Side-chain preferences of a nanobody against a DUF551 domain-containing protein

A loop phenylalanine, directly following an alanine and a methionine, was the most distinctive residue of the site on the target, a DUF551 domain-containing protein. It belonged to a nonpolar patch on a surface otherwise rich in lysine and aspartate. The structures described here were computed rather than measured, and every effect on binding should be read as a prediction drawn from them.

Target sequence: MENRWIPVSEKMPEERDSMFAKFKGTSKWKEAMFEKISKDVLVTILFKQSLFVQSAHTVDGKWKNDLLKLGGKVVAWMPLPEPYKEK

Starting nanobody: QVQLVESGGGLVQPGRSLRLSCAASGYISSSYVMAWYRQAPGKQRELVASIFENGFKFYADSVKGRFTISRDNGKNTVYLQMNSLKPEDTAVYYCNVPVGDYWGQGTQVTVSS

This is the structural model for those sequences.
Amino acid sequence: MENRWIPVSEKMPEERDSMFAKFKGTSKWKEAMFEKISKDVLVTILFKQSLFVQSAHTVDGKWKNDLLKLGGKVVAWMPLPEPYKEK
Amino acid sequence: QVQLVESGGGLVQPGRSLRLSCAASGYISSSYVMAWYRQAPGKQRELVASIFENGFKFYADSVKGRFTISRDNGKNTVYLQMNSLKPEDTAVYYCNVPVGDYWGQGTQVTVSS
């Protein structure tokens, strides 16, 4: 199976219930909580007309990465590969 | 990939304090939620505390007021300060980064009266 970049316009990473999902709709729910979270993925981020590869994830359908705080935009993603094993 | 290593567990008398540390190997973004769980023998693993990107902290009712979670992003480390320890706090404590389902090996905390 080849790893390929997936444009965010085509598909977003799959999300799963967070550890806080069970509190949704109850008195224990707090504003900082979130219902859904993805695993880390590789992303291509467009920032100041340049493309960068970093890791990121989504929370309730929104991308989380430090460059996004500075105006970056995720344009594509793919699953993280397994670590290289030499031994 | 992130490896998490907990330290600071031990055997203490009730009413005493311990400070757990969780060191991460690899990059830990300031955007990651980090958490402490614990599991006592014969019980399900339970969430103890979380620290969120914006600094908000969540605590289980059983530890609220006694435990404090914090992190030092410059050292890739999260802490759990456990004060006024009780026998019911006896458990293996695990550090967790939910985004990648990263878990440490755990550190034993035993509070013996």

Residues are numbered sequentially along each chain, without an antibody scheme. At the start, the binder's CDR2 laid Phe52, Phe56 and Phe58 across that phenylalanine, target Phe34, and its neighbours Phe20, Phe23, Lys30, Ala32 and Met33. CDR1 hydrogen-bonded to target Asp40, Asp66 and Lys69, while CDR3 reached target Arg16, Met19, Ile37, Asp40 and His57. All replacements below were made in the binder.

The first trial, Pro98→Ala/Val99→Ser in CDR3, was predicted to stabilize the complex and became the working design. Ala98 preserved proline's backbone hydrogen bond to target Arg16 and its contact with Met19. Ser99 still lay against target Ile37 and His57, but bonded to Asp40 through its side chain, where valine had used its backbone, and also bonded to Arg16. Binder Asp101 gained a salt bridge to target Lys39. A hydroxyl plausibly suited the nearby carboxylate, although neither replacement was tested alone.

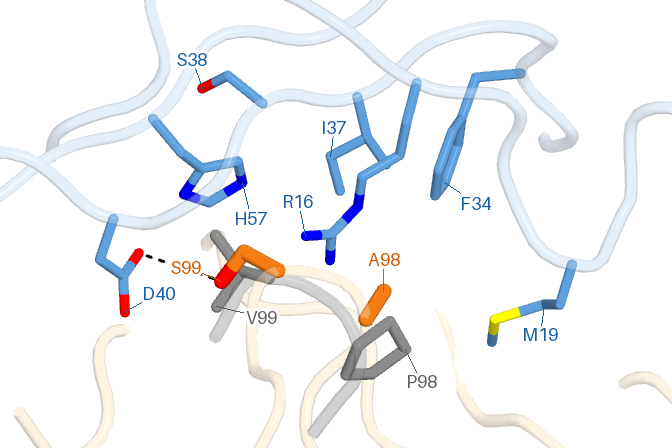
Pro98→Ala/Val99→Ser, with old side chains in gray, new ones in orange, and target residues including Arg16, Met19 and Asp40 in blue. Only one of the repeated predictions is pictured each time, with dashes for its possible hydrogen bonds; a bond that most other predictions lack is treated as absent in the text.

Phe52→Arg/Phe56→Trp in CDR2 ranked higher and was carried forward. Arg52 gave up the ring's contacts with target Phe20 and Met33, kept Phe34, and hydrogen-bonded to the backbone of Ala32, despite lying near the like charge of Lys64. Trp56 added target Phe20 and Met33 to the existing contacts with Lys30 and Ala32. The larger indole thus seemed to cover the surface vacated by position 52.

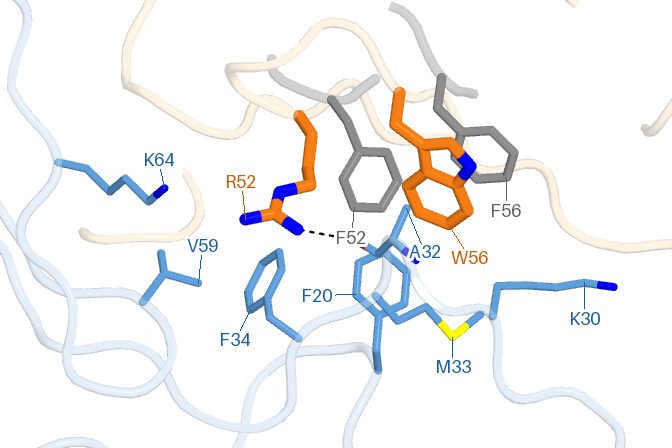
Phe52→Arg/Phe56→Trp beside target Phe20, Lys30, Ala32, Met33, Phe34 and Lys64.

Tyr32→Arg/Glu53→Asp/Gly100→Met left the prediction about level and was not adopted. In CDR1, Tyr32 had hydrogen-bonded to target Asp40 and rested against His57; arginine instead formed a salt bridge with Asp40 and a hydrogen bond to Ser55. Asp53 retained the salt bridge to target Lys64, and Met100 reached target Asp40. Binder Ser30 and Ser31 each lost a hydrogen bond to target Asp66, perhaps offsetting the gains.

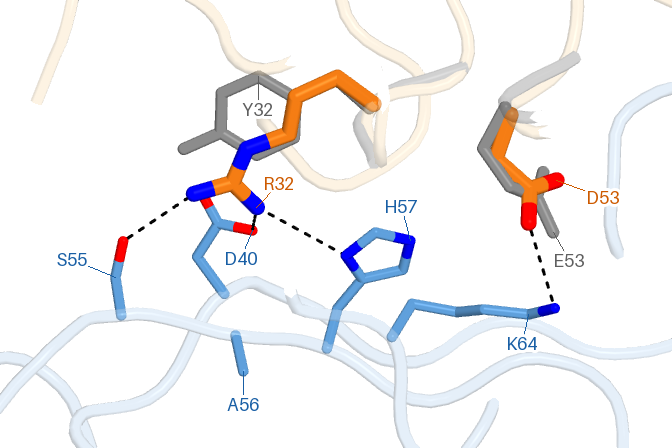
Tyr32→Arg/Glu53→Asp with target Asp40, Ser55, His57 and Lys64.

With Tyr32→Arg/Trp56→Phe, the nanobody was predicted to bind worse. Arg32 made the same exchange as before, while the smaller ring at 56 no longer reached target Phe20. Since arginine had just appeared in a neutral combination, loss of the indole was the likelier cause.

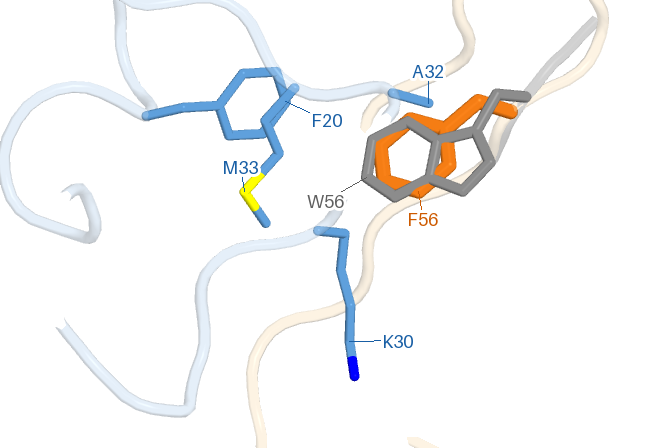
Trp56→Phe against target Phe20, Lys30, Ala32 and Met33.

Ala35→Gly/Phe58→Leu came out far behind in the prediction. Leu58 kept target Phe20 and Met33 and picked up Lys30, but lost the helical Phe23. Gly35 gave up only a glancing contact with target Met19. Either the missing aromatic packing or a more flexible binder backbone could have been responsible.

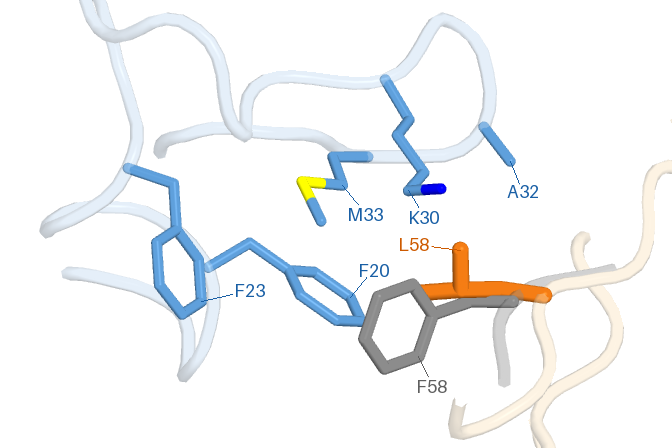
Phe58→Leu among target Phe20, Phe23, Lys30 and Met33.

Ser30→Tyr/Trp56→Met/Phe58→Gly ranked far lower than the working design. The variant could not be placed reliably on the target, so its contacts were unknown. It lacked the serine that had bonded to target Asp66 and Lys69 and both rings that had covered the nonpolar patch, which probably left too little to seat CDR2.

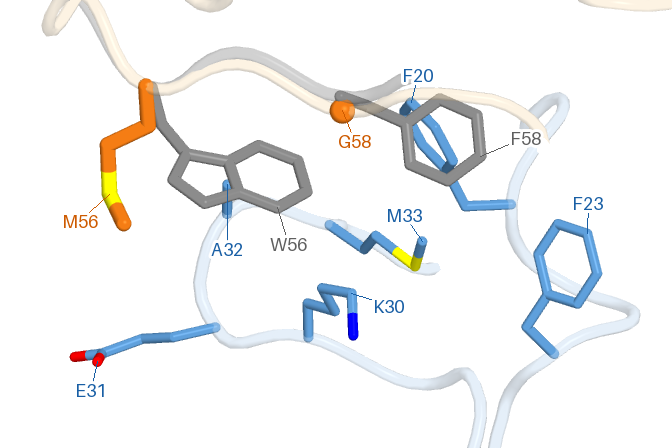
Trp56→Met/Phe58→Gly with target Phe20, Phe23, Lys30 and Met33.

Ser29→Arg/Val33→Leu/Glu53→Gln was predicted to destabilize the complex. Arg29 traded serine's hydrogen bond to target Asp66 for contact with Ser55, and neutral Gln53 lost the salt bridge to target Lys64. Leu33 extended from target Phe34 to Met19 and Phe20, but this wider nonpolar contact apparently did not repay the polar losses.

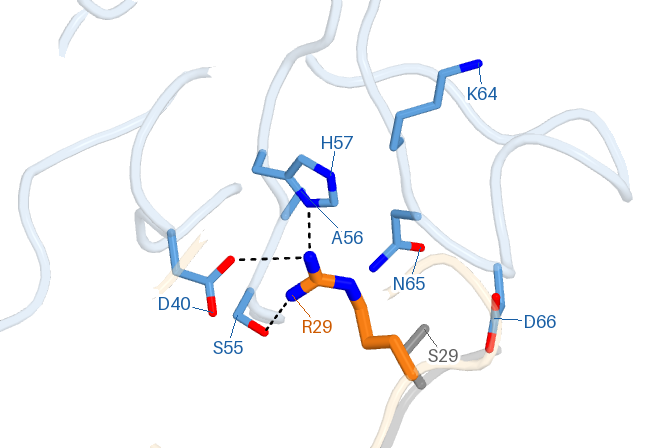
Ser29→Arg near target Ser55, His57 and Asp66.

By the model, Ser29→Pro/Trp56→Asp/Tyr102→Lys made the nanobody less likely to bind. Of the indole's target partners, Asp56 retained only Ala32, as might be expected of a short, charged group on a largely nonpolar surface. Pro29 lost the hydrogen bond to target Asp66, and Lys102 in CDR3 lost the one to target Asp40, so the cost could have been shared.

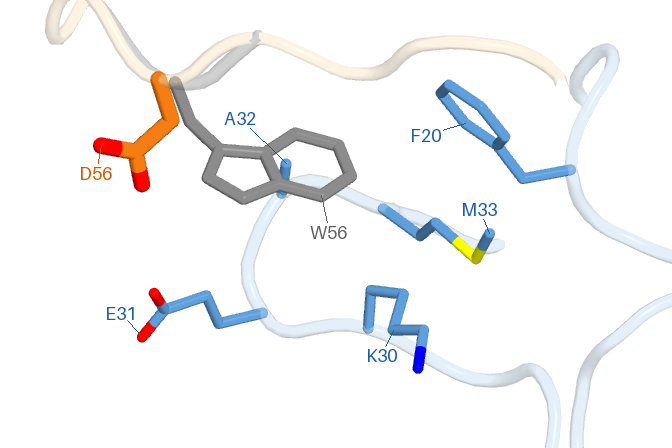
Trp56→Asp facing target Phe20, Lys30, Ala32 and Met33.

Val33→Thr/Glu53→Asp/Gly100→Met came out ahead in the prediction and became the working design. Thr33 in CDR1 lay against target Phe34 as valine had, Asp53 kept the salt bridge to target Lys64, and Met100 in CDR3 only grazed the surface. Elsewhere, binder Leu47 gained contact with target Phe20, binder Ala98 with target Met19, and binder Asp101 with target Arg16. The replacements at 53 and 100 had earlier been neutral alongside Arg32, suggesting that introducing Thr33 or retaining Tyr32 mattered, but the local contacts did not explain the gain.

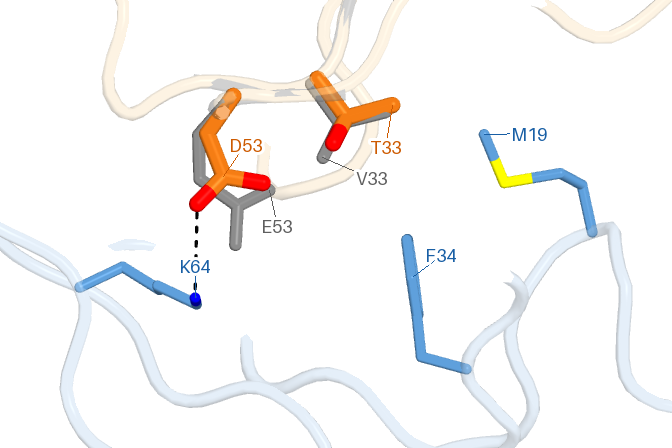
Val33→Thr/Glu53→Asp with target Met19, Phe34 and Lys64.

On this new background, Tyr32→Arg/Trp56→Phe ranked lower. Arg32 again paired with target Asp40 and left His57, and binder Ser31 lost its hydrogen bonds to target Asp66. This time Phe56 touched the same target residues as tryptophan, so any advantage of the indole may have lain in how fully it covered them.

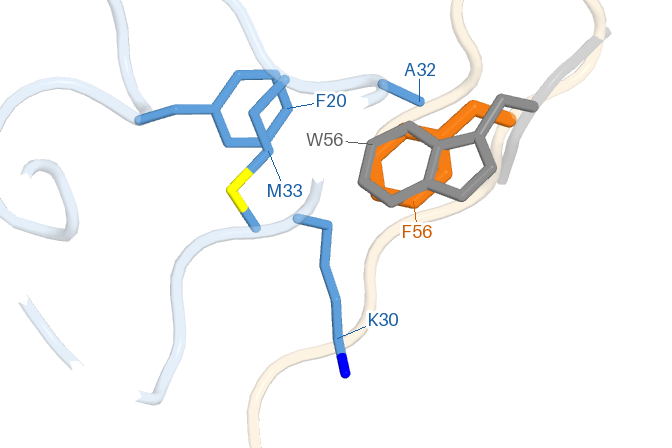
Trp56→Phe beside target Phe20, Lys30, Ala32 and Met33.

The Ser29→Phe/Trp56→Phe variant was predicted to bind far worse. Ser29 had only brushed target Asp66, and phenylalanine found no lasting partner there. Both position 56 and binder Leu47 lost target Phe20. Reduced coverage of the patch was again a plausible cause, although it did not readily account for so large a drop.

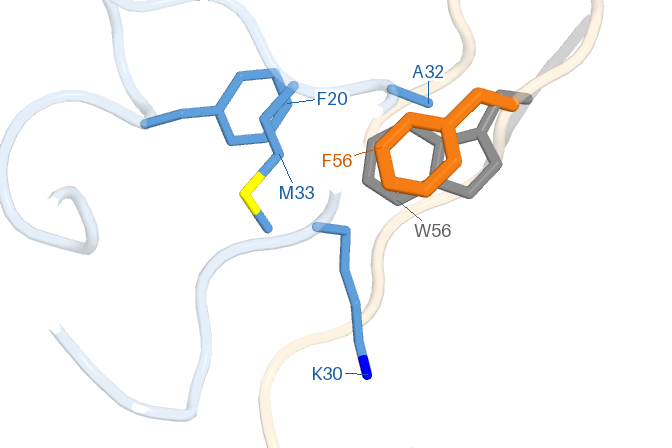
Trp56→Phe with target Phe20, Lys30, Ala32 and Met33.

Tyr32→Ser/Arg52→Phe/Trp56→Phe was predicted to destabilize the complex greatly. Ser32 lost the hydrogen bond to target Asp40 and scarcely reached His57. Phe52 recovered its original nonpolar contacts at the expense of the bond to the backbone of target Ala32, while Phe56 touched that alanine alone. CDR1 and CDR2 both appeared to have lost part of their hold.

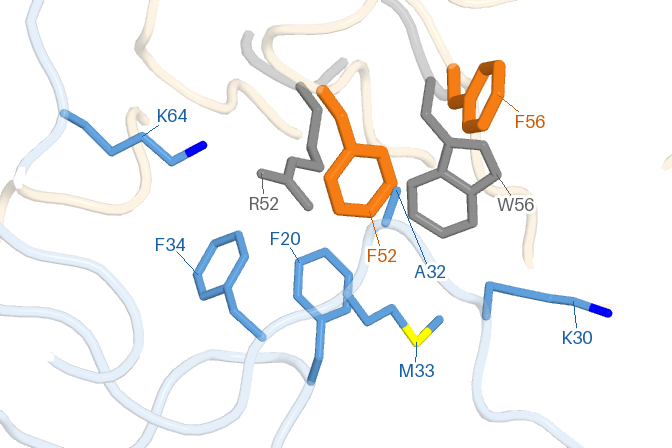
Arg52→Phe/Trp56→Phe over target Phe20, Ala32, Met33 and Phe34.

Arg52→Gln/Asp53→Phe fell far behind in the prediction. Gln52 preserved the hydrogen bond to the backbone of target Ala32 but no longer lay against Phe34. Phe53 lost the salt bridge to target Lys64 and gained no stable contact. The backbone bond was therefore apparently insufficient without arginine's packing, the adjacent acid, or both.

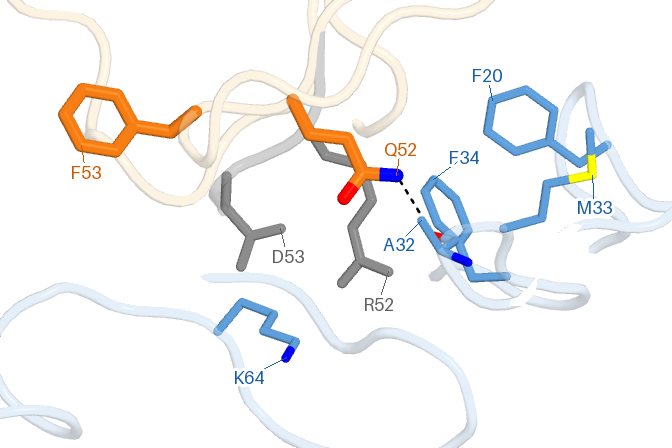
Arg52→Gln/Asp53→Phe near target Ala32, Phe34 and Lys64.

Ser29→Phe/Tyr32→Arg ranked about the same as the working design, which was retained. Phe29 made no persistent contact, and Arg32 exchanged tyrosine's interactions for a salt bridge to target Asp40 and a hydrogen bond to Ser55. Each replacement had ranked lower when paired with Trp56→Phe, so their joint neutrality pointed to position 56 as the main source of those losses.

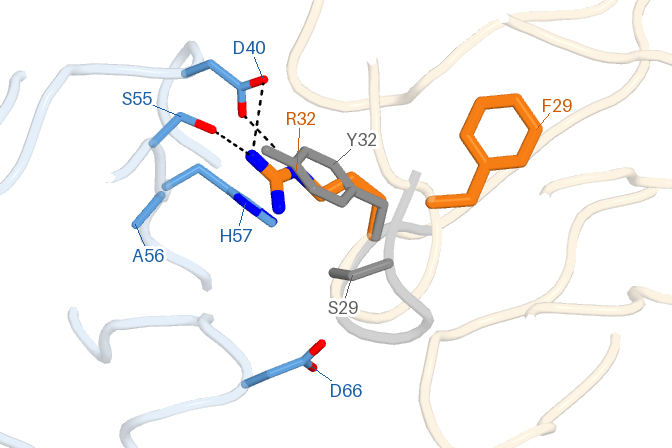
Ser29→Phe/Tyr32→Arg with target Asp40, Ser55, His57 and Asp66.

Tyr32→Pro/Ala35→Ser in CDR1 was predicted to bind worse. Ser35, like alanine, only skimmed target Met19, whereas Pro32 lost both target Asp40 and His57. Binder Ser31 also lost contact with target Asn65 and the backbone of Asp66. Unlike arginine, proline offered the carboxylate no hydrogen-bond donor, and it may have distorted the loop.

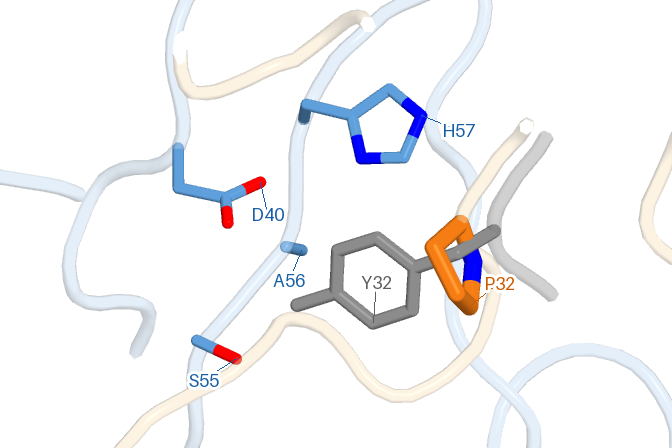
Tyr32→Pro opposite target Asp40, Ser55 and His57.

Ser31→Asn/Ser99→Leu left the nanobody much less likely to bind, by the model. Asn31 kept a hydrogen bond to the side chain of target Asp66 but lost that to its backbone. Leu99 remained against target His57 while losing Ile37 and the hydrogen bonds to Asp40. Small hydroxyl side chains seemed better suited to these close approaches to the target backbone, though the two effects were not separated.

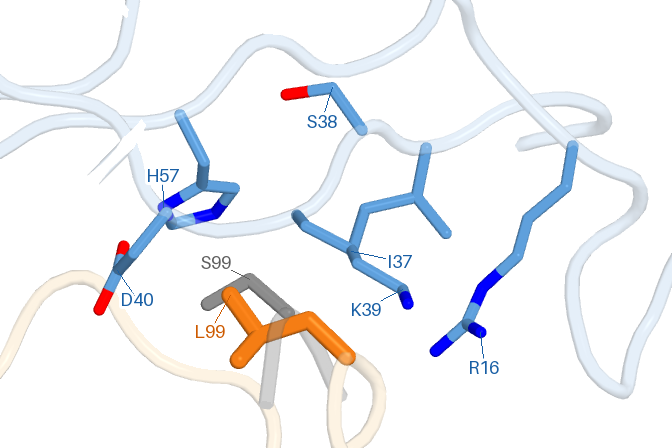
Ser99→Leu among target Arg16, Ile37, Asp40 and His57.

Arg52→Phe/Trp56→Phe, which restored the starting residues at both positions, ranked far lower. Phe52 spread over the patch but could not bond to the backbone of target Ala32, and Phe56 withdrew to target Lys30 and Ala32. Binder Phe58 lost target Phe20, and framework Asp61 lost its salt bridge to target Lys28. This supported the earlier reading that arginine and tryptophan divided the surface more effectively.

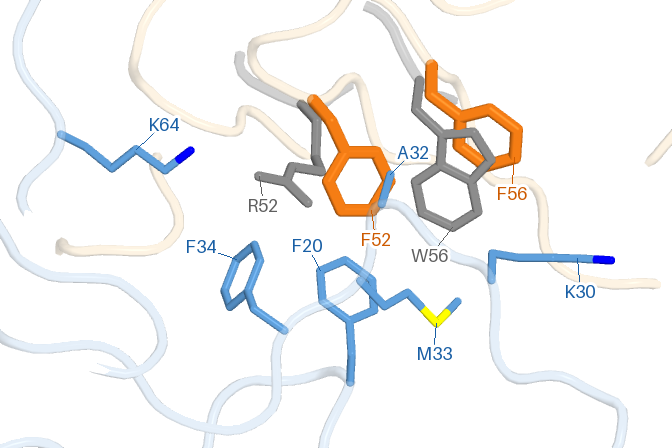
Arg52→Phe/Trp56→Phe beside target Phe20, Lys30, Ala32, Met33 and Phe34.

For Ser31→Thr/Tyr32→Ala/Arg52→His, the prediction was much worse binding. Thr31 touched target Lys64, Asn65 and Asp66 without serine's hydrogen bonds, and Ala32 of the binder lost target Asp40. His52 met only target Phe20, giving up Phe34 and the backbone bond. Each replacement removed a polar interaction, so none could be singled out.

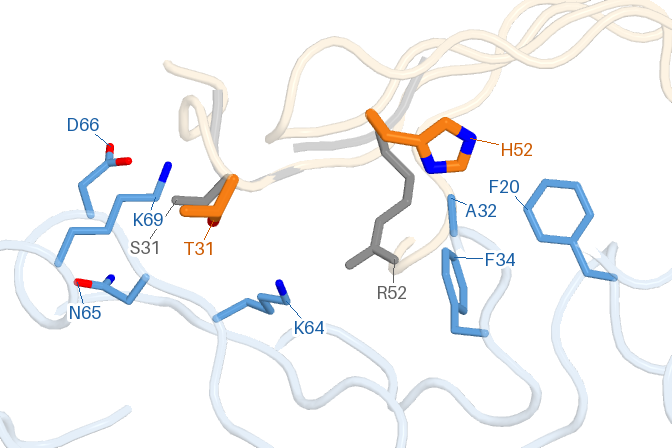
Ser31→Thr/Arg52→His with target Phe20, Phe34, Asn65 and Asp66.

Phe58→His/Ala98→Arg came out far behind in the prediction. No dependable binding arrangement emerged, leaving no new contacts to explain the result. Histidine would have brought a more polar ring to target Phe20, Phe23 and Met33, and arginine a bulky positive group near target Met19 and Arg16; either could have been unfavourable.

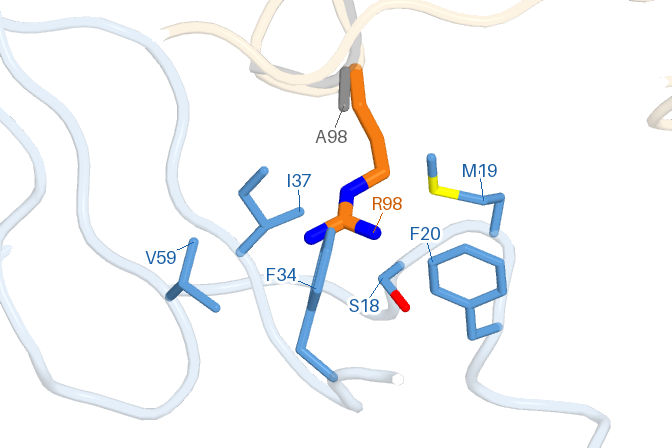
Ala98→Arg, laid onto the working design's pose, near target Met19, Phe20, Phe34 and Ile37.

The best design overall was therefore that of the ninth trial, carrying Val33→Thr/Phe52→Arg/Glu53→Asp/Phe56→Trp/Pro98→Ala/Val99→Ser/Gly100→Met. It ranked far higher than the starting nanobody, and its interface was predicted with confidence.

Final sequence: QVQLVESGGGLVQPGRSLRLSCAASGYISSSYTMAWYRQAPGKQRELVASIRDNGWKFYADSVKGRFTISRDNGKNTVYLQMNSLKPEDTAVYYCNVASMDYWGQGTQVTVSS

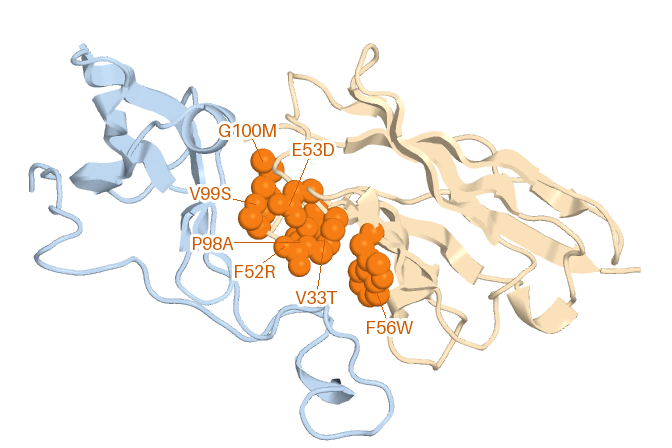
The whole final complex, with the target in pale blue, the binder in pale orange, and side chains that differ from the start as orange spheres.

Taken together, the predictions favoured a binder that covered the target's nonpolar patch with large CDR2 aromatics: tryptophan at 56 across target Phe20, Lys30, Ala32 and Met33, and phenylalanine at 58 reaching target Phe23. Alongside that tryptophan, they favoured arginine at 52, which both lay against target Phe34 and bonded to the backbone of Ala32, and an acidic residue at 53 to pair with target Lys64.

On the polar part of the site, the preferred binder had serine at 31 for target Asp66, serine at 99 for target Asp40, and a small residue at 98 beside target Met19. Position 32 was best served by a long hydrogen-bond donor for target Asp40, with tyrosine retained and arginine apparently tolerated. Threonine suited position 33 against target Phe34, while binder Asp61 and Asp101 supplied salt bridges to the target's basic residues.

The predictions argued against shrinking the side chains at 56 and 58, removing the charge at 53, placing short residues or proline at 32, and adding bulk at 31, 98 or 99. Because every trial combined replacements, these preferences remained inferences, of which the one for tryptophan at 56 had the most consistent support.